# Reading a nanobody's interface with a YgiT-type zinc finger protein

The target is a bacterial YgiT-type zinc finger domain-containing protein, possibly a single domain of it: MDHCAVCGGELEKKRVTYTKEEGGHLVAIGGVPAEVCRTCGEEYFAPEVVDELHRIIEARAWTETLEVPYARLRASAG

The starting binder is a nanobody (VHH): QVQLVESGGGLVQVGGSLRLSCVVSGSINFVKNLGWYRQAPGKRREMVADIDIVGSTNYAGSVKGRFTISRDNAKKTSYLQMNNVKPEDTGVYYCRLKSKRAYWGQGTQVTVSS

This is the structural model for those sequences.
């Protein structure tokens, strides 16, 4: 793929961290090959990469934990 | 360049079923998040369902349990299976490629008749 499908910008091959919320938990998979638009930041993943992400998530093949800043927006006092 | 083409719309009886398809075409050979939106006469366009690159789905409360979104990455196609349709499901259904900029299909009309 030569150009970003969204804005027409140049794509850069790099490795990114894929994140999603799954069942109330945050999941992260690092080192994921992607093409990323230099202009708008849109990320593009090949079908075989997506298959691997799906496999890791389904198998719960976690190898480590990642420390992230976290804050909870307070609900009204109960 | 991305193009989204919806098909499968038409007339359906209350309580009936209909399956919509959206083909993603152009020079794209990769997987993106996809969604379905709809617009009824006199209303704003609203989210119906979306599906991410790993197959996780979200639904509007008004369609949950009745509609199912799915995808076939080999065919670059998203499907919206509409079951037990209601009059309020009438509207134009749009396929959307979820990105920083909205990509929309032309829309396909669904009309629920009693």
């Amino acid at each position: 793929m030569d150009h970003c499908a969204v804005c027409g910008g140049e794509l850069e091959k790099k490795r990114v961290t894929y994140t999603k919320e799954e069942g109330g938990h945050l999941v992260a998979i690092g080192g994921v090959p992607a093409e990323v638009c230099r202009t708008c930041g849109e990320e593009y993943f090949a079908p075989e990469v997506v298959d691997e992400l799906h496999r890791i998530i389904e198998a719960r093949a976690w190898t480590e934990t990642l420390e992230v800043p976290y804050a909870r927006l307070r609900a009204s006092a109960g | 360049q991305v193009q989204l083409v919806e098909s499968g719309g038409g007339l359906v009886q209350v309580g009936g079923s209909l399956r919509l398809s959206c083909v993603v075409s152009g020079s794209i050979n990769f997987v993106k998040n996809l969604g379905w939106y709809r617009q009824a006469p006199g209303k704003r366009r609203e989210m119906v369902a979306d599906i991410d690159i790993v197959g996780s789905t979200n639904y509007a409360g008004s369609v949950k349990g009745r509609f199912t979104i799915s995808r076939d990455n080999a065919k670059k196609t998203s499907y919206l299976q509409m079951n037990n349709v209601k009059p309020e499901d009438t509207g134009v259904y749009y396929c959307r490629l979820k990105s920083k900029r909205a990509y929309w299909g032309q829309g396909t009309q669904v009309t629920v008749s009693s």

The site on the target includes a helical stretch (Pro47, Val50, Leu53, His54, Ile57), strands (Leu11, Tyr18, Lys20, Glu35, Glu42, Tyr44) and loops (Asp2, Ala5, Val6, Phe45, Ala46). The nanobody meets it mainly through its three binding loops, CDR1, CDR2 and CDR3. Numbering runs sequentially along each chain and follows no antibody scheme.

All structures and binding outcomes here are computed, and none is measured. Every mutation is in the binder, and each candidate is built on and compared with the baseline, the best design so far.

## 1. Any binding penalty from lysine 100 to alanine?

Yes, a plain penalty is predicted. In CDR3, Lys100 lies against the target's Gly41 and Glu42 and hydrogen-bonds to the backbone of Cys40. Alanine has neither the reach nor the charge for that role, and the candidate has no reliable docked position. This design may depend on those contacts, with nothing to make up for their loss. The baseline stays.

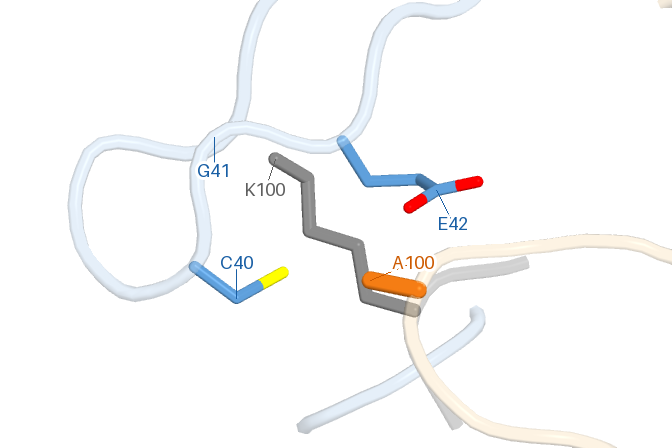
Lysine 100 to alanine beside the target's Cys40, Gly41 and Glu42, with the old side chain gray, the new one orange and target residues blue. These views use one predicted model apiece and draw its polar contacts as dashes; the text counts only contacts that most of the models share.

## 2. After asparagine 29 to proline and lysine 32 to tyrosine, how well does this binder bind?

Probably better than before. In CDR1, Lys32 gives up a salt bridge with the target's Glu42 and a hydrogen bond to the Glu43 backbone, while Tyr32 keeps the Tyr44 contact and adds Ala5. Pro29, like the asparagine, only grazes the target near Pro47. The binder's Gln1 and Val2 also gain hydrogen bonds to the backbone of the target's Val6 and Ala5.

An aromatic ring may suit this patch better than a charge, though the two mutations share the credit. Both enter the baseline.

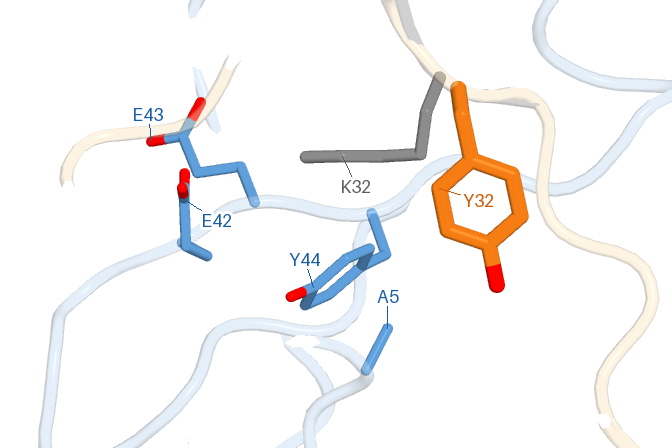
Lysine 32 to tyrosine, with the target's Ala5, Glu42, Glu43 and Tyr44.

## 3. Would proline 29 to phenylalanine, valine 31 to alanine and lysine 100 to glutamine leave the binder binding any differently?

Yes, far more weakly by prediction, with no dependable placement on the target. Val31 in CDR1 rests on the target's Pro47 and Val50, and alanine offers them less nonpolar surface. Glutamine removes a positive charge beside the target's Glu42, and phenylalanine adds bulk where proline hardly touches. Any of these could contribute, and none is kept.

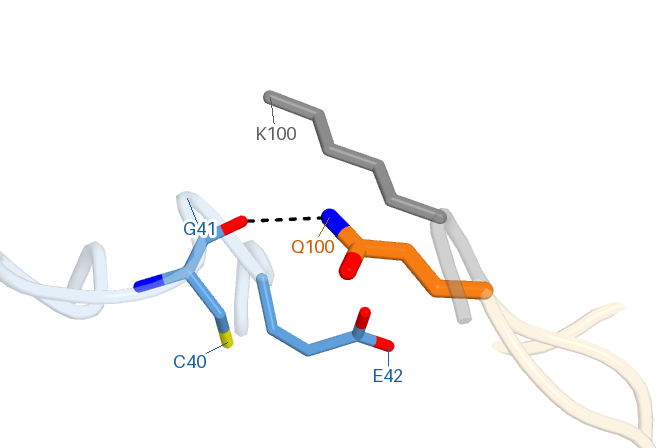
Lysine 100 to glutamine, with the target's Cys40, Gly41 and Glu42.

## 4. Thinking about valine 31 to proline with arginine 101 to serine: worth it?

Probably not; binding is predicted to fall steeply, and no convincing complex forms. Val31 makes a backbone-to-backbone hydrogen bond with the target's Phe45. Proline lacks an amide hydrogen and restricts the backbone, so it could disrupt that pairing. Arg101 in CDR3 only brushes the target's Val6 and Cys7, making position 31 the likelier cause. The baseline is unchanged.

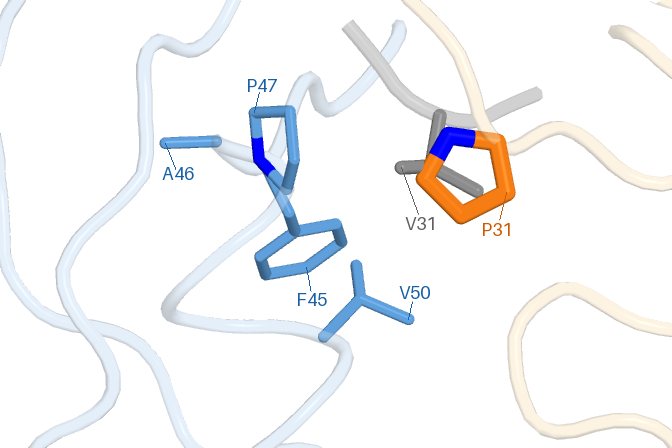
Valine 31 to proline, with the target's Phe45, Ala46, Pro47 and Val50.

## 5. Can tyrosine 32 to aspartate with serine 99 to threonine be regarded as beneficial for engaging the target?

No, the pair is predicted to be highly detrimental, leaving the binding position uncertain. Aspartate removes the ring that lies on the target's Ala5 and Tyr44, and brings a negative charge near Glu42. Ser99 in CDR3 has only faint contact with the target's Val6 and Glu42, so threonine looks the milder change, although it is not tested alone. Both are dropped.

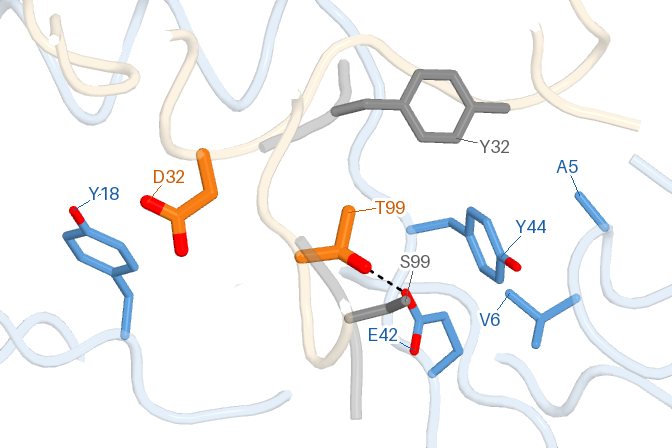
Serine 99 to threonine and tyrosine 32 to aspartate, with the target's Ala5, Val6, Tyr18, Glu42 and Tyr44.

## 6. Does phenylalanine 30 to glutamate with valine 54 to threonine improve recognition of the target?

No, predicted recognition worsens greatly, and the binder finds no clear seat. Phe30 in CDR1 covers the target's Leu11, Glu35 and Tyr44, where glutamate would face a like charge. Val54 in CDR2 sits among the target's Tyr18, Lys20, Leu53 and Ile57, a largely nonpolar setting that may poorly accommodate threonine's hydroxyl. Neither mutation carries forward.

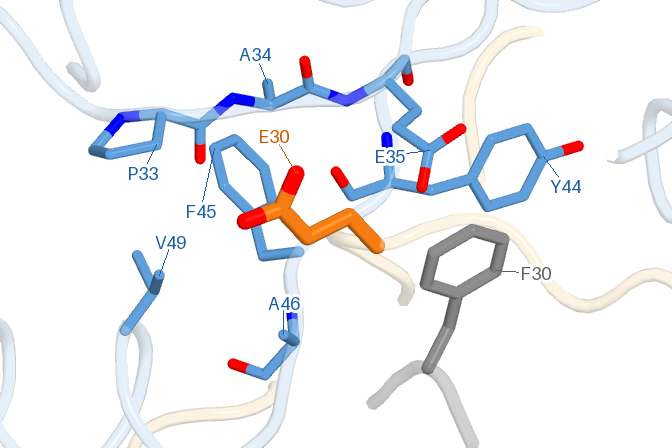
Phenylalanine 30 to glutamate, overlaid on the baseline's pose, with target residues including Glu35, Tyr44 and Phe45.

## 7. Any binding penalty from aspartate 52 to leucine and isoleucine 53 to threonine?

Yes, a large one is predicted, with no trustworthy docking. In CDR2, Asp52 forms a salt bridge with the target's Lys20, which leucine cannot make. Ile53 nestles against the target's Tyr18, Phe45 and Val50, a hydrophobic patch that the smaller, polar threonine probably serves less well. The two effects cannot be separated, and the baseline stands.

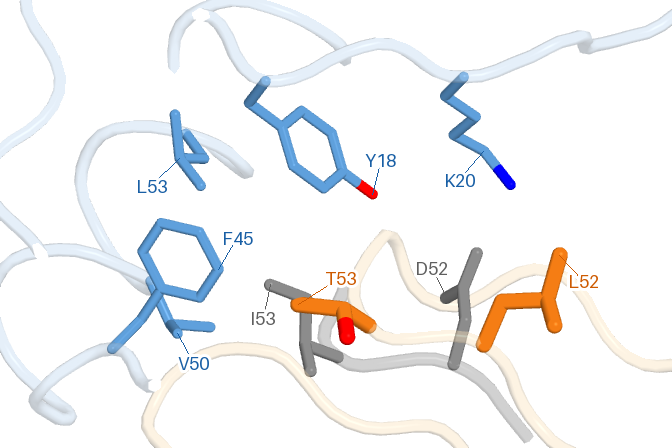
Isoleucine 53 to threonine and aspartate 52 to leucine, overlaid on the baseline's pose, with the target's Tyr18, Lys20, Phe45 and Val50.

## 8. After isoleucine 28 to tyrosine, isoleucine 53 to tryptophan and serine 99 to lysine, how well does this binder bind?

Probably far less well than before, and its position cannot be settled. All three side chains grow: at 28 in CDR1 beside the target's Asp2, at 53 against its Tyr18, Phe45 and Val50, and at 99 near its Val6 and Glu42. Crowding, perhaps by tryptophan's double ring, is plausible but unproven. All three are discarded.

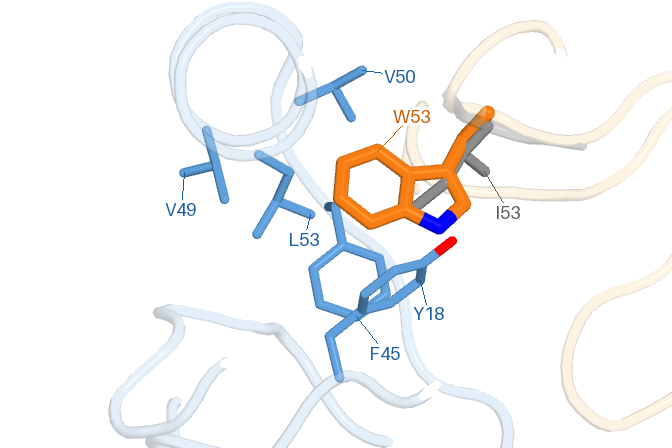
Isoleucine 53 to tryptophan, overlaid on the baseline's pose, with the target's Tyr18, Phe45, Val49, Val50 and Leu53.

## 9. Would isoleucine 53 to phenylalanine leave the binder binding any differently?

Yes, it is expected to bind much more weakly. Isoleucine's contacts with the target's Tyr18, Phe45 and Val50 give way to an uncertain pose. Phenylalanine is also hydrophobic, so shape may be the difficulty: a rigid ring may not fit with the surrounding binder residues as they stand in this baseline. Ile53 stays.

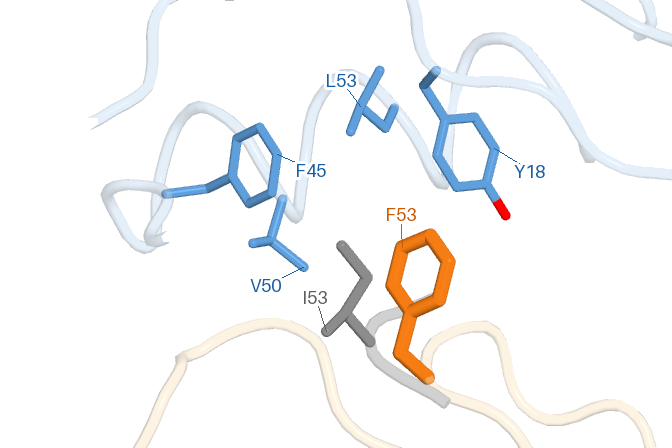
Isoleucine 53 to phenylalanine, with the target's Tyr18, Phe45, Val50 and Leu53.

## 10. Is it worth changing isoleucine 28 to proline and valine 54 to leucine?

Probably, yes. A gain in binding is predicted. Pro28 keeps the contact with the target's Asp2. Leu54 still meets the target's Tyr18, Lys20 and Leu53 and now leans on His54, though valine's Ile57 contact and backbone hydrogen bond to His54 disappear.

Leucine's extra reach may fit the helix better, or proline may steady CDR1; the contacts do not say which. Both join the baseline.

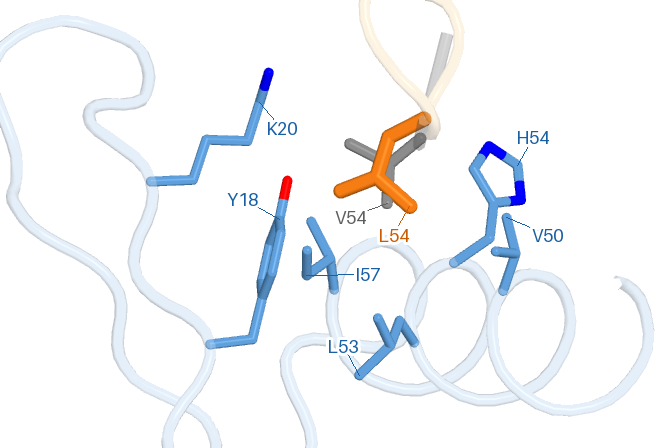
Valine 54 to leucine, with the target's Tyr18, Lys20, Val50, Leu53, His54 and Ile57.

## 11. Can aspartate 52 to glycine with isoleucine 53 to valine be considered beneficial?

No, the modelled effect is strongly detrimental. Gly52 makes no lasting contact, so the salt bridge to the target's Lys20 goes, and the binder's Leu54 also leaves Lys20. Val53 touches only the target's Val50, losing Tyr18 and Phe45, which suggests it is too short for this patch. Small contact changes in CDR3 do not compensate, and the pair is set aside.

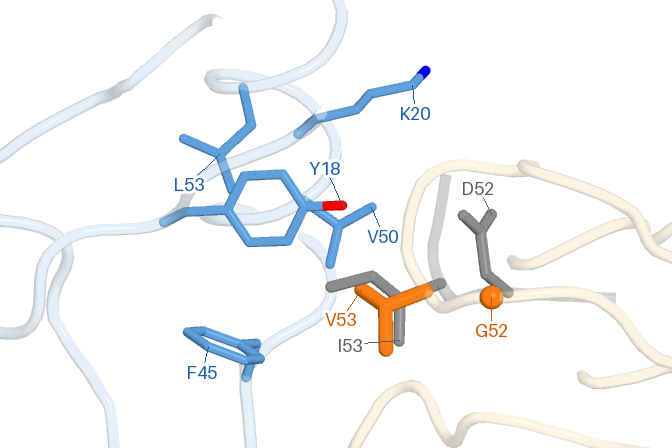
Isoleucine 53 to valine and aspartate 52 to glycine, with the target's Tyr18, Lys20, Phe45 and Val50.

## 12. Does isoleucine 53 to leucine confer improved recognition?

No; predicted recognition is about the same. Leucine matches isoleucine in size and hydrophobicity and reaches the same target residues, Tyr18, Phe45 and Val50, which probably explains the tolerance. The binder's neighboring Leu54 loses touch with the target's Lys20 and His54 at no evident net cost. The baseline keeps Ile53.

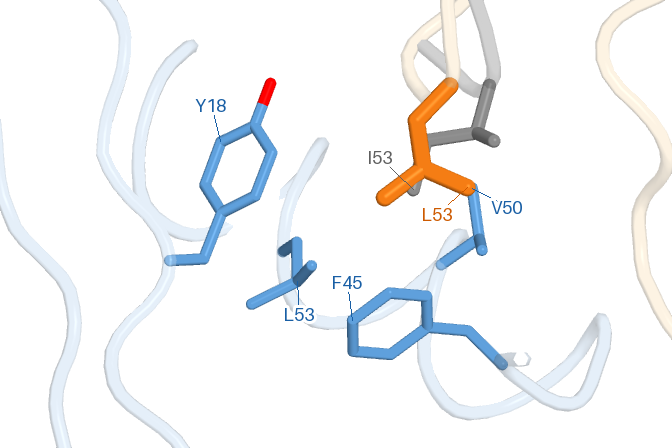
Isoleucine 53 to leucine, with the target's Tyr18, Phe45, Val50 and Leu53.

## 13. Any binding penalty from leucine 97 to methionine?

None is predicted, and no bonus either. Leu97 in CDR3 only skims the target's Ala5 and Val6. The longer, flexible methionine settles on Ala5, and the binder's Arg101 gains contact with Val6. Added contact evidently need not improve the prediction, and Leu97 remains.

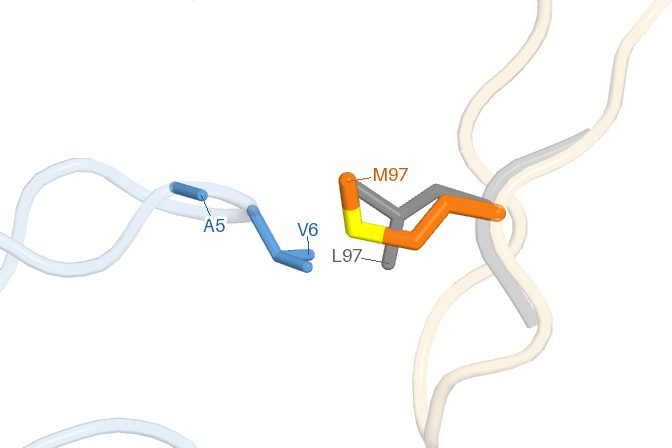
Leucine 97 to methionine, with the target's Ala5 and Val6.

## 14. After proline 29 to aspartate, isoleucine 53 to phenylalanine and lysine 100 to serine, how well does this binder bind?

Probably better than before. Phe53 lies against the target's aromatic Tyr18 and Phe45, giving up Val50. Asp29, like proline, only grazes the target's Ala46 and Pro47. Ser100 leaves the target's Gly41 and Glu42 and brushes Val6. The binder also loses the Asp52 salt bridge and Leu54 contact with the target's Lys20, and its Val2 no longer packs against Ala5.

With so much lost, the contacts do not readily explain the gain. Phe53 alone fares badly in candidate 9, as does shortening Lys100 in candidate 1. The new companions, or the Pro28 and Leu54 adopted since, may allow a different fit. All three mutations enter the baseline.

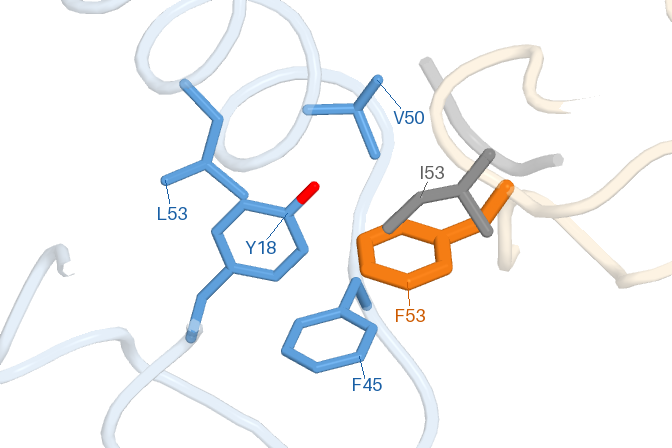
Isoleucine 53 to phenylalanine, with the target's Tyr18, Phe45, Val50 and Leu53.

## 15. Would leucine 97 to isoleucine leave the binder binding any differently?

Yes, more strongly by prediction. Where leucine scarcely reaches the target's Ala5, isoleucine rests against it, and the binder's Ser100 gains a hydrogen bond to the Ala5 backbone. Methionine also reaches Ala5, on an earlier baseline, without benefit, so contact alone seems insufficient. Isoleucine's branching near the backbone may help position CDR3 for that bond. Ile97 is adopted.

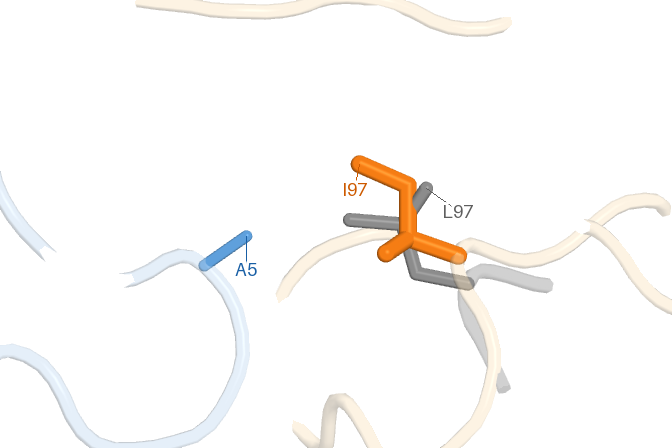
Leucine 97 to isoleucine, with the target's Ala5.

## 16. What about aspartate 29 to phenylalanine: worth it?

Probably not; a large fall in binding is predicted, with no reliable pose. In this baseline Asp29 sits against the target's Pro47. Asparagine, proline and aspartate have each served here, whereas both candidates with phenylalanine do poorly. A bulky ring may crowd this edge or disturb CDR1's shape. Asp29 stays.

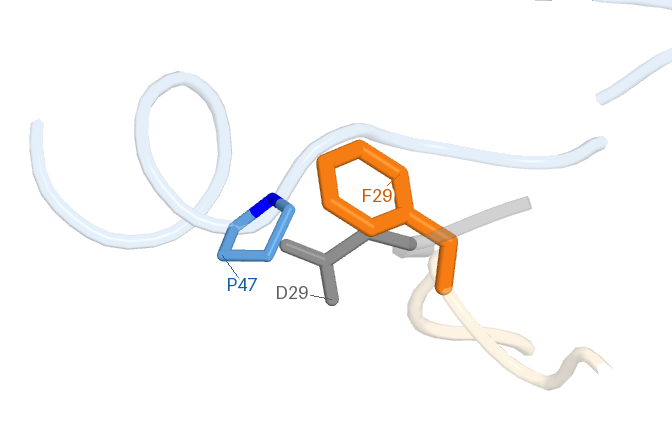
Aspartate 29 to phenylalanine, with the target's Pro47.

## 17. Can phenylalanine 30 to asparagine with leucine 54 to asparagine be regarded as beneficial?

No, it is computed to be severely detrimental, and the docking becomes uncertain. Phe30 spans the target's Leu11, Glu35, Tyr44 and Phe45, while Leu54 meets its Tyr18, Leu53 and His54. Small polar amides probably cannot replace that nonpolar surface. This echoes candidate 6, though both candidates change the two positions together. Neither mutation is retained.

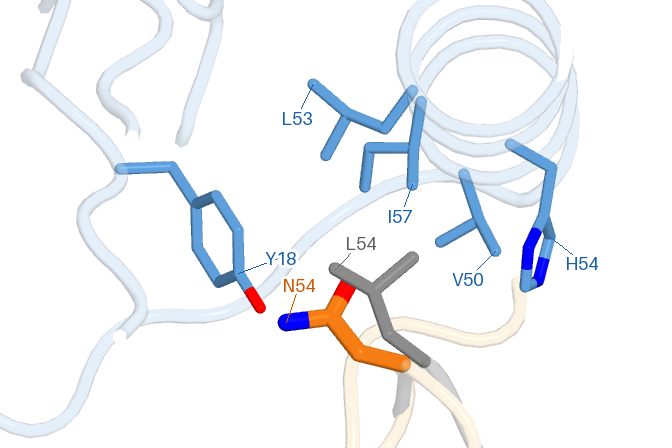
Leucine 54 to asparagine, overlaid on the baseline's pose, with the target's Tyr18, Val50, Leu53, His54 and Ile57.

## 18. Do proline 28 to valine, aspartate 29 to asparagine and serine 99 to aspartate improve recognition?

No, predicted recognition worsens sharply. Val28 loses steady contact with the target's Asp2, and Asn29 only grazes Pro47. Position 99 leaves the target's Val6, and its new aspartate lies near Glu42, where like charges may repel. The binder's Tyr103 also leaves the target's Ala5, while Leu54 picks up Val50. No single mutation can be blamed, and the baseline holds.

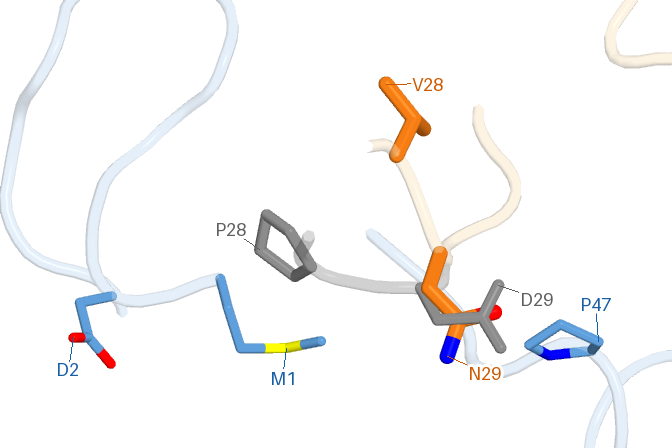
Aspartate 29 to asparagine and proline 28 to valine, with the target's Met1, Asp2 and Pro47.

## Which design comes out best?

Candidate 15 does, with a confidently modelled interface and far better predicted binding than the start. It carries Pro28, Asp29, Tyr32, Phe53, Leu54, Ile97 and Ser100.

Its sequence is: QVQLVESGGGLVQVGGSLRLSCVVSGSPDFVYNLGWYRQAPGKRREMVADIDFLGSTNYAGSVKGRFTISRDNAKKTSYLQMNNVKPEDTGVYYCRIKSSRAYWGQGTQVTVSS

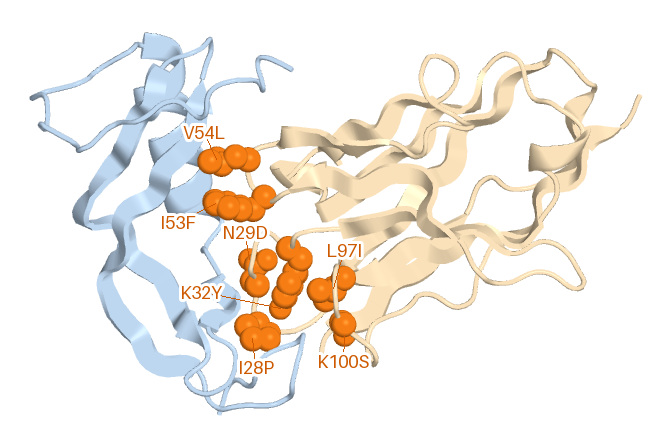
The whole final complex, with the target pale blue, the binder pale orange and side chains that differ from the start as orange spheres.

## What does this target want from a binder?

The predictions favor a largely nonpolar interface secured by backbone hydrogen bonds. In CDR1, that means aromatic residues at 30 and 32 against the target's Tyr44, and valine at 31 touching Pro47 and Val50 while bonding to the Phe45 backbone. Compact Pro28 and Asp29 line the edge.

In CDR2, they favor a substantial hydrophobic side chain at 53 against the target's Tyr18 and Phe45, with leucine at 54 against its helix. Isoleucine and leucine do about equally at 53, while phenylalanine comes out ahead only alongside other changes. In CDR3, Ile97, Ser99, Ser100 and Tyr103 gather around the target's Ala5 and Val6. The starting salt bridges to the target's Lys20 and Glu42 appear dispensable in a suitable setting.

The predictions disfavor phenylalanine at 29 most directly. Combined mutations also argue, less certainly, against polar replacements at 30, 53 and 54, alanine or proline at 31, aspartate at 32, valine or tryptophan at 53, and charge at 99. At 53 and 100 especially, a side chain is best judged together with the rest of the design.